The target was the protein component of ribonuclease P from Gammaproteobacteria.

Target sequence: MLTPKNFSFVFDKAIPAVSNHITILARHNELETARLGITVPKKKVKNATDRNTIKRIIRESFRLRRHQLPNVDIIVIAKQGIGQLDNQEMVVQLEKLWRKLTNRCNQSAS

Starting antibody Fv, heavy (HC) and light (LC) chains each numbered sequentially: VH: EVQLLESGGGLEQPGGSLRLSCVVSGFDFDDSDMNWVRQAPGKGLEWVAIIKFFLGKKYHADSVKGRFTISRDDSKNTLFLQMNNLRAEDTAVYYCTTVDLDPESDLRNFWGQGTLVTVSS VL: DIVMTQSPLSLPVSPGEPASISCRSTQSLYDYRQNYLDWYLQKPGQSPQLLIYLNFFRASGVPDRFSGSGSGTYFTLKISRVEAEDFGVYYCVQSVENTLTFGQGTKLEIK

Co-folded model of the target and the binder:
Amino acid sequence: MLTPKNFSFVFDKAIPAVSNHITILARHNELETARLGITVPKKKVKNATDRNTIKRIIRESFRLRRHQLPNVDIIVIAKQGIGQLDNQEMVVQLEKLWRKLTNRCNQSAS
Amino acid sequence: EVQLLESGGGLEQPGGSLRLSCVVSGFDFDDSDMNWVRQAPGKGLEWVAIIKFFLGKKYHADSVKGRFTISRDDSKNTLFLQMNNLRAEDTAVYYCTTVDLDPESDLRNFWGQGTLVTVSS
Amino acid sequence: DIVMTQSPLSLPVSPGEPASISCRSTQSLYDYRQNYLDWYLQKPGQSPQLLIYLNFFRASGVPDRFSGSGSGTYFTLKISRVEAEDFGVYYCVQSVENTLTFGQGTKLEIK
């Protein structure tokens, strides 16, 4: 969903929500929906199958939460050690991060 | 432990050149945006340049545009500032600085101790 | 170009008292539902440190007695009760255009 220009837009100045192995960056957009970008760097997750699995989990988590998210462009960044999480642990961390992000985006909008 | 160690400052003549370095350790340098900020003696802070980790995009202050170039070498965890055509008004302490994301508090801000650049006849 | 103007330039204050520092910009810093204004403190003999990010978020280790307020072209940093470690020079910084501009600084000093 995000283009290279949208990635630059978010990276320029973002509202963060961070855990040990997952960083979520967001910036308010001028749309009526949230949009997702995902970065799983090869140097953080060497195996391509693992990178694709991580991306799938993130996309599904976003899809299920999307209606509750503010109107922000979002980048989810896999950090060192994310490969140590099993799928359920990753889903739990993402759910906590979506709530943290939402609270922060709503606070900054006031 | 996080460290930002600047070097390369010194005395130079107007029109001369210097190259500043900032060696970084203790966090993911290649996932961080890096800045140069300067402070002339007895004066306030002035932003000089930023290099973004994403696509290596660079932005420079108008006062240095065309004369200074920020760059980075991720393999050496080193930030650079190439300073050409120096002027007396470039005399300042030069700091490298970054904002790093931390799980416990989300935002940490690190600065080096600075390196002095003096430009005089 | 955006010019950042701080007031006052010097603020004498006793420990335990509140303090308020203002920052004005020549252009609105409000864009995409965010105010692109940060606050820094430089303590005597030290490098600067980030206090407030995007007018709202405290940086790591910054106590909750520090808060930012305002929007658009006028912003205020408030210290609810000044402590000995709070003395130094405070700077506001705009970041709305991917470039940064510092205010001229406000020196918070012991009355």
């Amino acid at each position: 969903m995000l283009t290279p220009k949208n990635f630059s837009f978010v990276f320029d100045k973002a509202i963060p929500a961070v855990s040990n192995h997952i960083t979520i960056l967001a910036r308010h957009n001028e749309l009526e929906t949230a949009r997702l970008g995902i970065t799983v760097p090869k140097k953080k997750v060497k195996n391509a199958t693992d990178r694709n699995t991580i991306k799938r989990i993130i996309r599904e988590s976003f899809r299920l939460r999307r209606h509750q998210l503010p109107n922000v462009d979002i980048i989810v960044i896999a950090k060192q050690g994310i490969g140590q999480l099993d799928n359920q642990e990753m889903v739990v961390q993402l759910e906590k991060l979506w709530r943290k992000l939402t609270n922060r985006c709503n606070q900054s909008a006031s | 432990e996080v460290q930002l160690l600047e070097s390369g400052g010194g005395l130079e003549q107007p029109g001369g050149s210097l190259r500043l370095s900032c060696v970084v350790s203790g966090f993911d340098f290649d996932d961080s945006d890096m800045n140069w900020v300067r402070q002339a003696p007895g004066k306030g802070l002035e932003w000089v340049a930023i290099i973004k980790f994403f696509l290596g995009k660079k932005y420079h202050a108008d006062s240095v545009k065309g004369r200074f170039t920020i760059s980075r070498d991720d393999s050496k965890n080193t930030l650079f500032l190439q300073m050409n055509n120096l002027r007396a008004e470039d005399t300042a302490v030069y700091y490298c600085t970054t904002v790093d994301l931390d799980p416990e508090s989300d935002l940490r801000n690190f600065w080096g101790q600075g390196t002095l650049v003096t430009v005089s006849s | 170009d955006i010019v950042m103007t701080q007031s006052p330039l010097s603020l004498p204050v006793s420990p335990g008292e509140p303090a308020s520092i203002s920052c004005r910009s020549t252009q609105s810093l409000y864009d995409y539902r965010q105010n692109y204004l940060d606050w820094y403190l430089q303590k005597p003999g030290q490098s600067p440190q980030l206090l407030i990010y995007l007018n709202f978020f405290r940086a790591s280790g910054v106590p909750d007695r520090f808060s930012g307020s305002g929007s658009g072209t006028y912003f205020t940093l408030k210290i609810s009760r000044v402590e000995a470690e709070d003395f130094g020079v405070y700077y506001c910084v705009q970041s709305v255009e991917n470039t940064l501009t510092f205010g001229q600084g406000t020196k918070l000093e012991i009355k």

All structures and binding effects described here were inferred by computation, not observed in experiments.

Design 1 combined HC D28N, HC Y59W, HC L101V and LC Y32V, and underperformed the reference, the starting antibody, by a wide margin in silico. HC Asp28 had formed a salt bridge with target Lys44, HC Leu101 had rested on target Pro16 and Val18, and LC Tyr32 had covered target Phe9 and His28 to Glu30. Removing charge and bulk may have been costly, but no reliable complex emerged to show which substitution mattered.

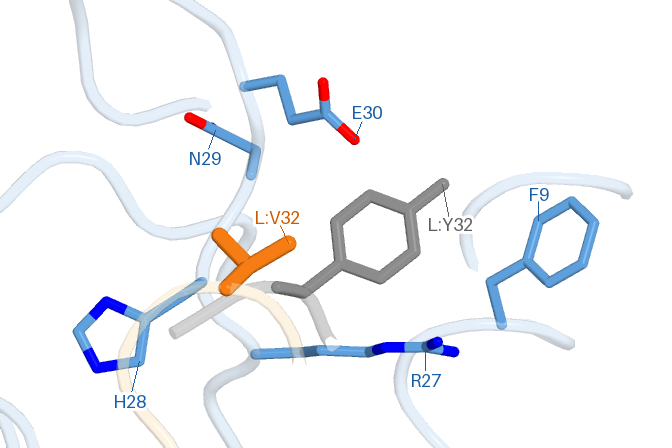
LC Y32V near target Phe9, His28 and Glu30, with the old side chain gray, the new one orange and target residues blue. These views use one predicted model apiece and draw its polar contacts as dashes; the discussion ignores those that don't recur across predictions.

Design 2, HC F53I, performed on a par with the reference in silico and was not kept. In CDR-H2, Phe53 had lain against target Phe11, whereas isoleucine made no lasting contact. HC Lys52 lost its hydrogen bond to the Phe11 backbone, while HC Lys57 gained one to target Ser8, perhaps compensating.

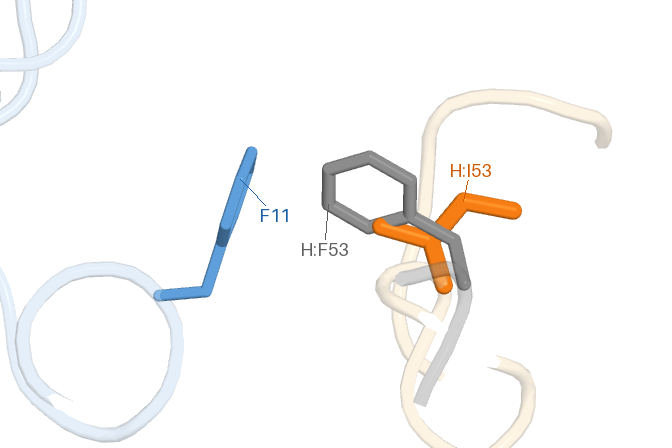
HC F53I beside target Phe11.

With HC D31Q, design 3 left the modelled interface essentially level, and the reference stayed. Salt bridges from this CDR-H1 aspartate to target Lys44 and Lys79 gave way to glancing contacts. Neighbouring HC Asp30 picked up Lys44, suggesting that the loop's acids could partly cover for one another.

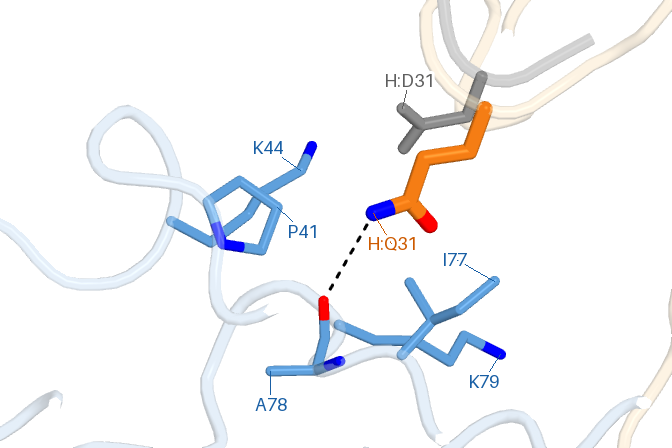
HC D31Q near target Lys44 and Lys79.

Design 4 carried HC K52P, LC F56V, LC F57L and LC S95T, and the modelled interface deteriorated sharply. No dependable binding mode was found. Proline could not supply the hydrogen bonds from HC Lys52 to the backbone of target Phe11 and Asp12, and leucine removed the LC Phe57 ring from target Ile15, Arg104 and Ser108. Either loss was a plausible cause.

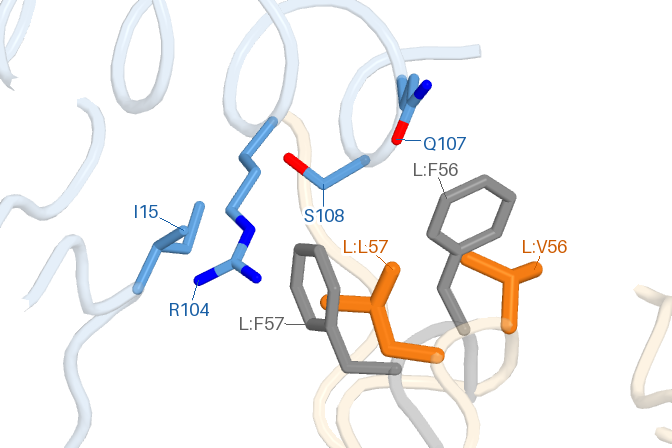
LC F57L and F56V laid onto the reference pose, near target Ile15, Arg104, Gln107 and Ser108.

HC D33E, HC L55W, LC Y32A and LC F56M made up design 5, which underperformed in silico. HC Trp55 reached target Pro4 and Phe7, and LC Met56 settled against target Gln107. However, LC Ala32 met only target Arg27, giving up the tyrosine's broad footprint, and HC Phe54 left target Ser8. The added packing apparently did not offset the losses.

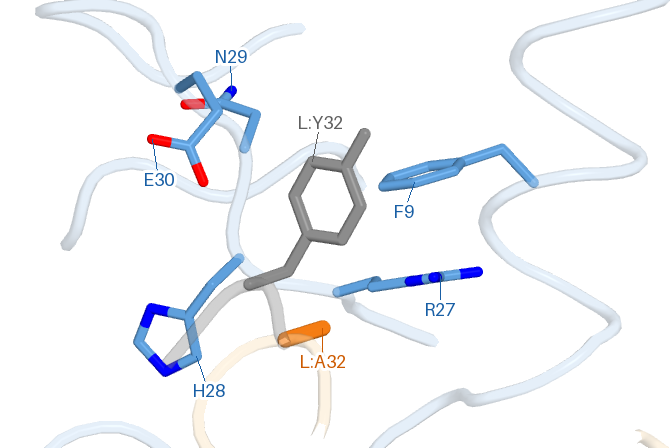
LC Y32A near target Phe9, Arg27 and His28.

In design 6, LC Q34R, the modelled interface deteriorated severely. This CDR-L1 glutamine had leaned on target Ile15 and hydrogen-bonded to target Ser108. With arginine the antibody could not be placed reliably, possibly because a longer, positive side chain was ill suited to a spot near target Arg104.

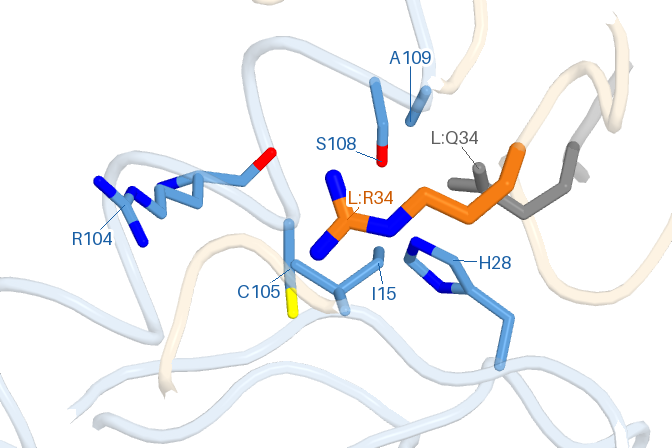
LC Q34R laid onto the reference pose, near target Ile15, Arg104 and Ser108.

Design 7 joined HC D102I with LC R33F, Q34Y and F57Q, and greatly underperformed in silico. LC Arg33 had lain against target His28, while LC Gln34 and Phe57 had both met target Ile15. New rings in CDR-L1 may have crowded this patch as CDR-L2 lost its own, but the complex was too uncertain to tell.

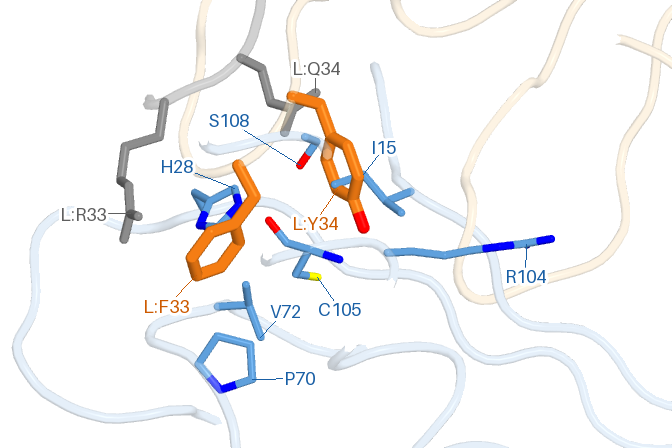
LC R33F and Q34Y laid onto the reference pose, near target Ile15, His28 and Ser108.

Design 8, LC Y36N, greatly outperformed the reference in silico and replaced it. The CDR-L1 tyrosine had pressed on target Lys13 and hydrogen-bonded to target Arg27, whereas asparagine only brushed Lys13. LC Arg33 gained contact with target Ala109 and a backbone hydrogen bond to target Ser108, which LC Gln34 released, and HC Lys57 bonded to target Ser8. The smaller residue may have let the loop settle differently around Lys13, although the contacts did not fully explain so large a gain.

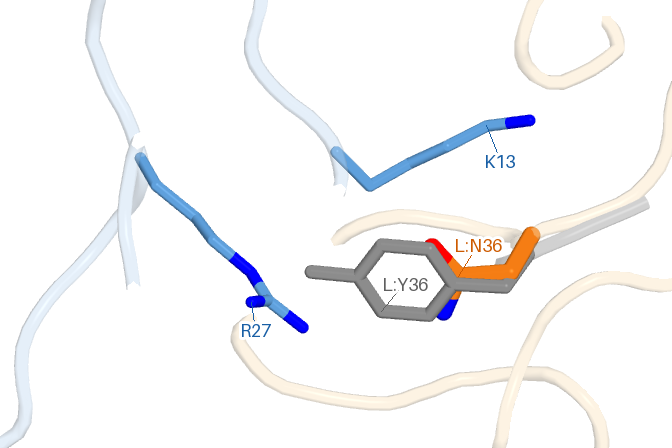
LC Y36N beside target Lys13 and Arg27.

For design 9, HC P103D with LC Y30F, Y32N and S95G, the modelled interface deteriorated steeply, leaving no trustworthy pose. HC Pro103 had sat against target Ser19 and Asn20, LC Tyr32 against target Phe9 and Glu30, and LC Ser95 had hydrogen-bonded to target Lys13. Replacing proline and introducing glycine could also have loosened CDR-H3 and CDR-L3.

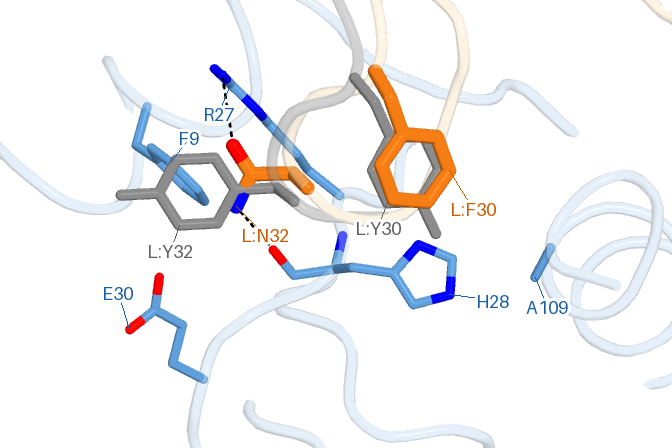
LC Y32N and Y30F near target Phe9, Glu30 and Ala109.

Design 10 brought together HC K52H, HC D102R, LC Y32F and LC R33T, and underperformed heavily in silico. Its placement was unresolved. The shorter histidine might have missed the target Phe11 backbone, and threonine lacked the reach of LC Arg33 across target His28 and Ala109. The charge reversal in CDR-H3 was another suspect.

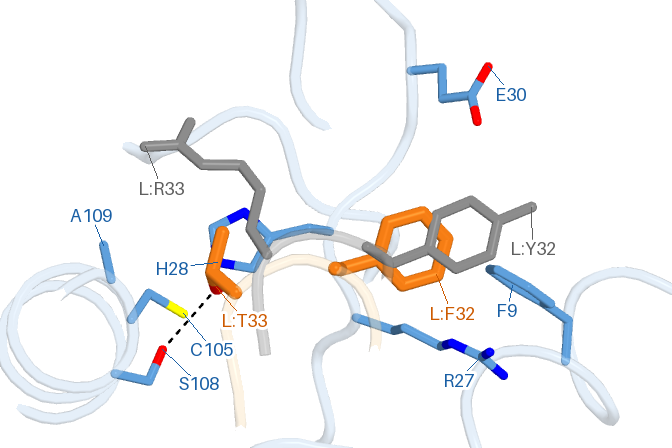
LC R33T and Y32F near target Phe9, His28 and Ala109.

With HC D33S, HC L101W, HC S105T and LC Q34N in design 11, the modelled interface deteriorated. HC Trp101 kept the leucine's contacts with target Pro16, Val18 and Thr23 and added Leu25. The shorter LC Asn34, however, lost the glutamine's hydrogen bond to the target Lys13 backbone, and bonds from HC Lys52, HC Lys57 and LC Arg33 also disappeared. These losses may have outweighed the extra hydrophobic contact.

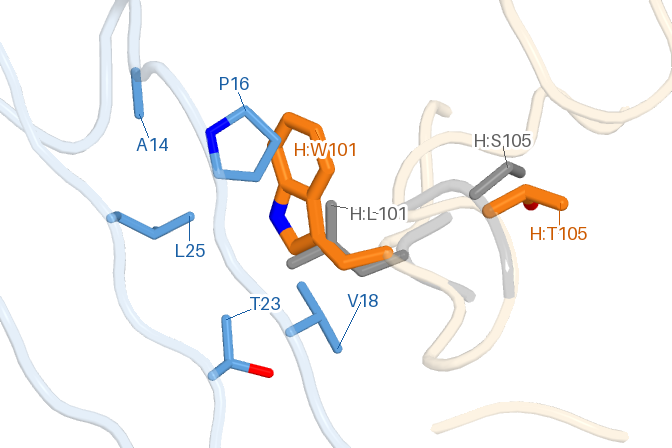
HC L101W and S105T near target Pro16, Val18, Thr23 and Leu25.

HC D30K, design 12, underperformed drastically in silico. The aspartate had paired with target Lys43, and the lysine variant yielded no credible complex. Repulsion from target Lys43 and Lys44 was the likely reason.

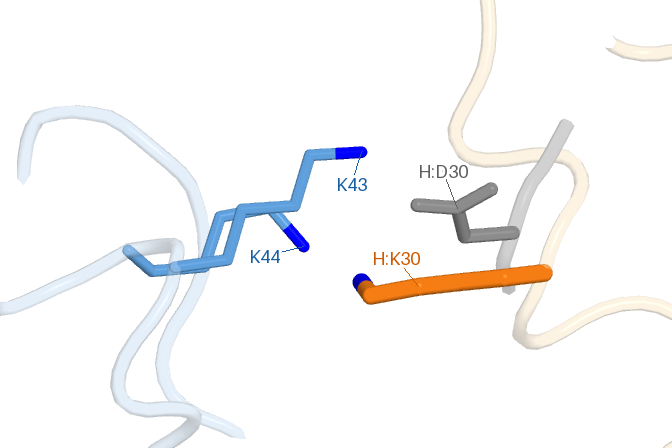
HC D30K laid onto the reference pose, near target Lys43 and Lys44.

Design 13 tested LC Y32M, and the modelled interface deteriorated. Methionine kept target Phe9 and Glu30 and added His28 and Asn29. Meanwhile LC Gln34 and framework LC Tyr53 lost their hydrogen bonds to the backbone of target Lys13 and Ala14, respectively. Tyrosine may therefore have helped position the light chain as a whole.

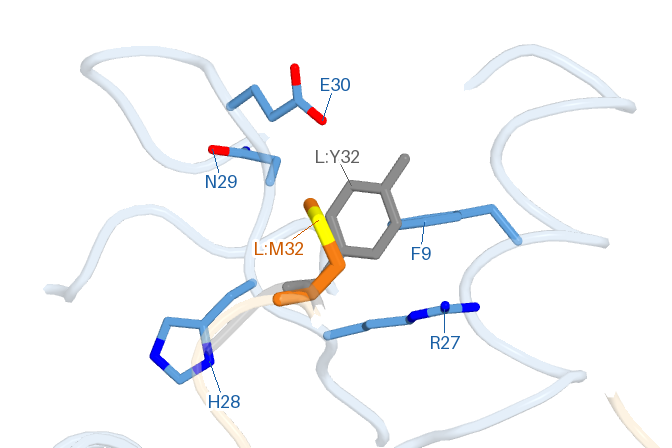
LC Y32M near target Phe9, His28, Asn29 and Glu30.

Design 14, comprising HC L101P, HC L107V, LC D31E and LC F56S, outperformed the reference in silico, and all four substitutions were kept. HC Pro101 held target Val18 and Thr23, although it and HC Val107 both eased away from target Pro16. HC Pro103 regained Val18, and HC Asp106 moved against target Lys100. LC Ser56 traded aromatic packing for a backbone hydrogen bond to target Gln107, while LC Glu31 made no lasting contact. Proline may have stiffened CDR-H3 usefully, but no substitution could be credited alone.

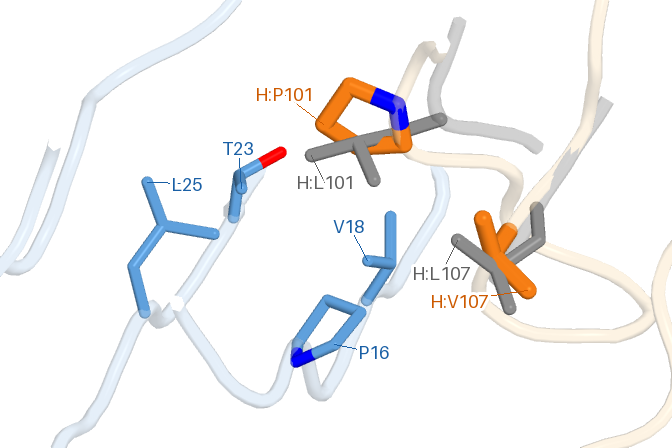
HC L101P and L107V near target Pro16, Val18 and Thr23.

In design 15, HC D100V, the modelled interface improved, making this the reference. Neither side chain touched the target consistently. HC Asp28 gained a salt bridge to target Lys43, while HC Asp106 lost its packing against target Lys100. An effect on the shape of CDR-H3 was possible, but the contacts left the gain largely unexplained.

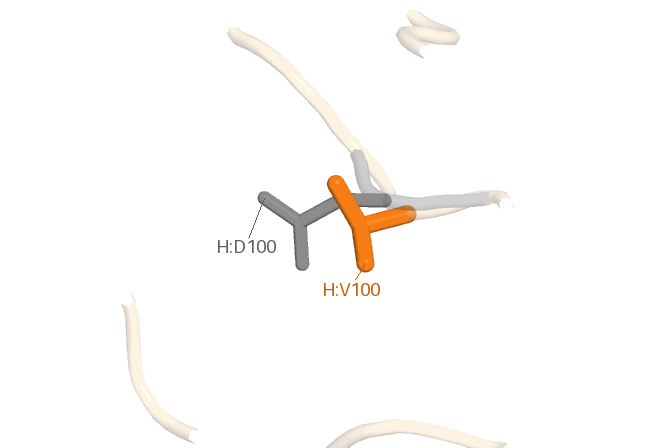
HC D100V, with no target residue close enough to be drawn.

Design 16 combined HC F53L, HC P101M, HC D102A and LC F57Y, and underperformed by far in silico. HC Leu53 kept target Phe11, and LC Tyr57 added a hydrogen bond to the target Arg104 backbone. In CDR-H3, Met101 contacted target Pro16 instead of Thr23, and Asp106 lost both Pro16 and its hydrogen bond to the target Val18 backbone. A displaced loop was a plausible explanation.

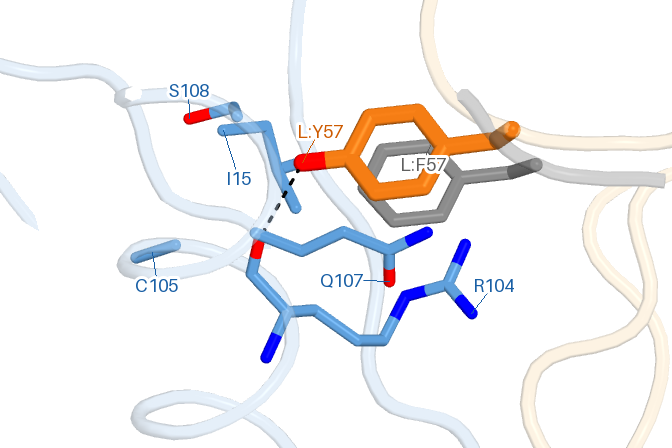
LC F57Y near target Ile15, Arg104, Gln107 and Ser108.

The best overall was design 15, which far outperformed the start in silico and carried HC D100V, L101P and L107V with LC D31E, Y36N and F56S.

Final sequence: VH: EVQLLESGGGLEQPGGSLRLSCVVSGFDFDDSDMNWVRQAPGKGLEWVAIIKFFLGKKYHADSVKGRFTISRDDSKNTLFLQMNNLRAEDTAVYYCTTVVPDPESDVRNFWGQGTLVTVSS VL: DIVMTQSPLSLPVSPGEPASISCRSTQSLYEYRQNNLDWYLQKPGQSPQLLIYLNSFRASGVPDRFSGSGSGTYFTLKISRVEAEDFGVYYCVQSVENTLTFGQGTKLEIK

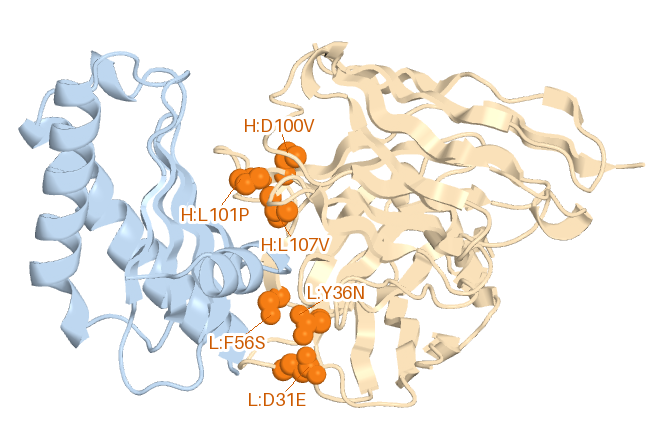
The final complex, with the target pale blue, the antibody pale orange and side chains that differ from the start as orange spheres.

The predictions favored acidic residues facing the target's basic patches: HC Asp28, Asp30 and Asp31 at Lys43, Lys44 and Lys79, and HC Asp106 at Lys100 and Arg104. Aromatic packing came from HC Phe53 and Phe54 around target Phe7 and Phe11, LC Tyr32 at target Phe9 and His28, and LC Phe57 at target Ile15 and Arg104. HC Pro101 and Pro103 lay along target Thr23 and Val18 to Asn20, with valine preferred to aspartate at HC 100. Target Lys13 was best served by a small polar residue at LC 36, with LC Gln34, Asp38, Tyr53 and Ser95 surrounding it.

Glutamine at HC 31 and isoleucine at HC 53 were tolerated individually. The predictions argued against positive charge at HC 30, arginine at LC 34 and methionine in place of LC Tyr32, and added contacts at one position were no guarantee of a better modelled interface.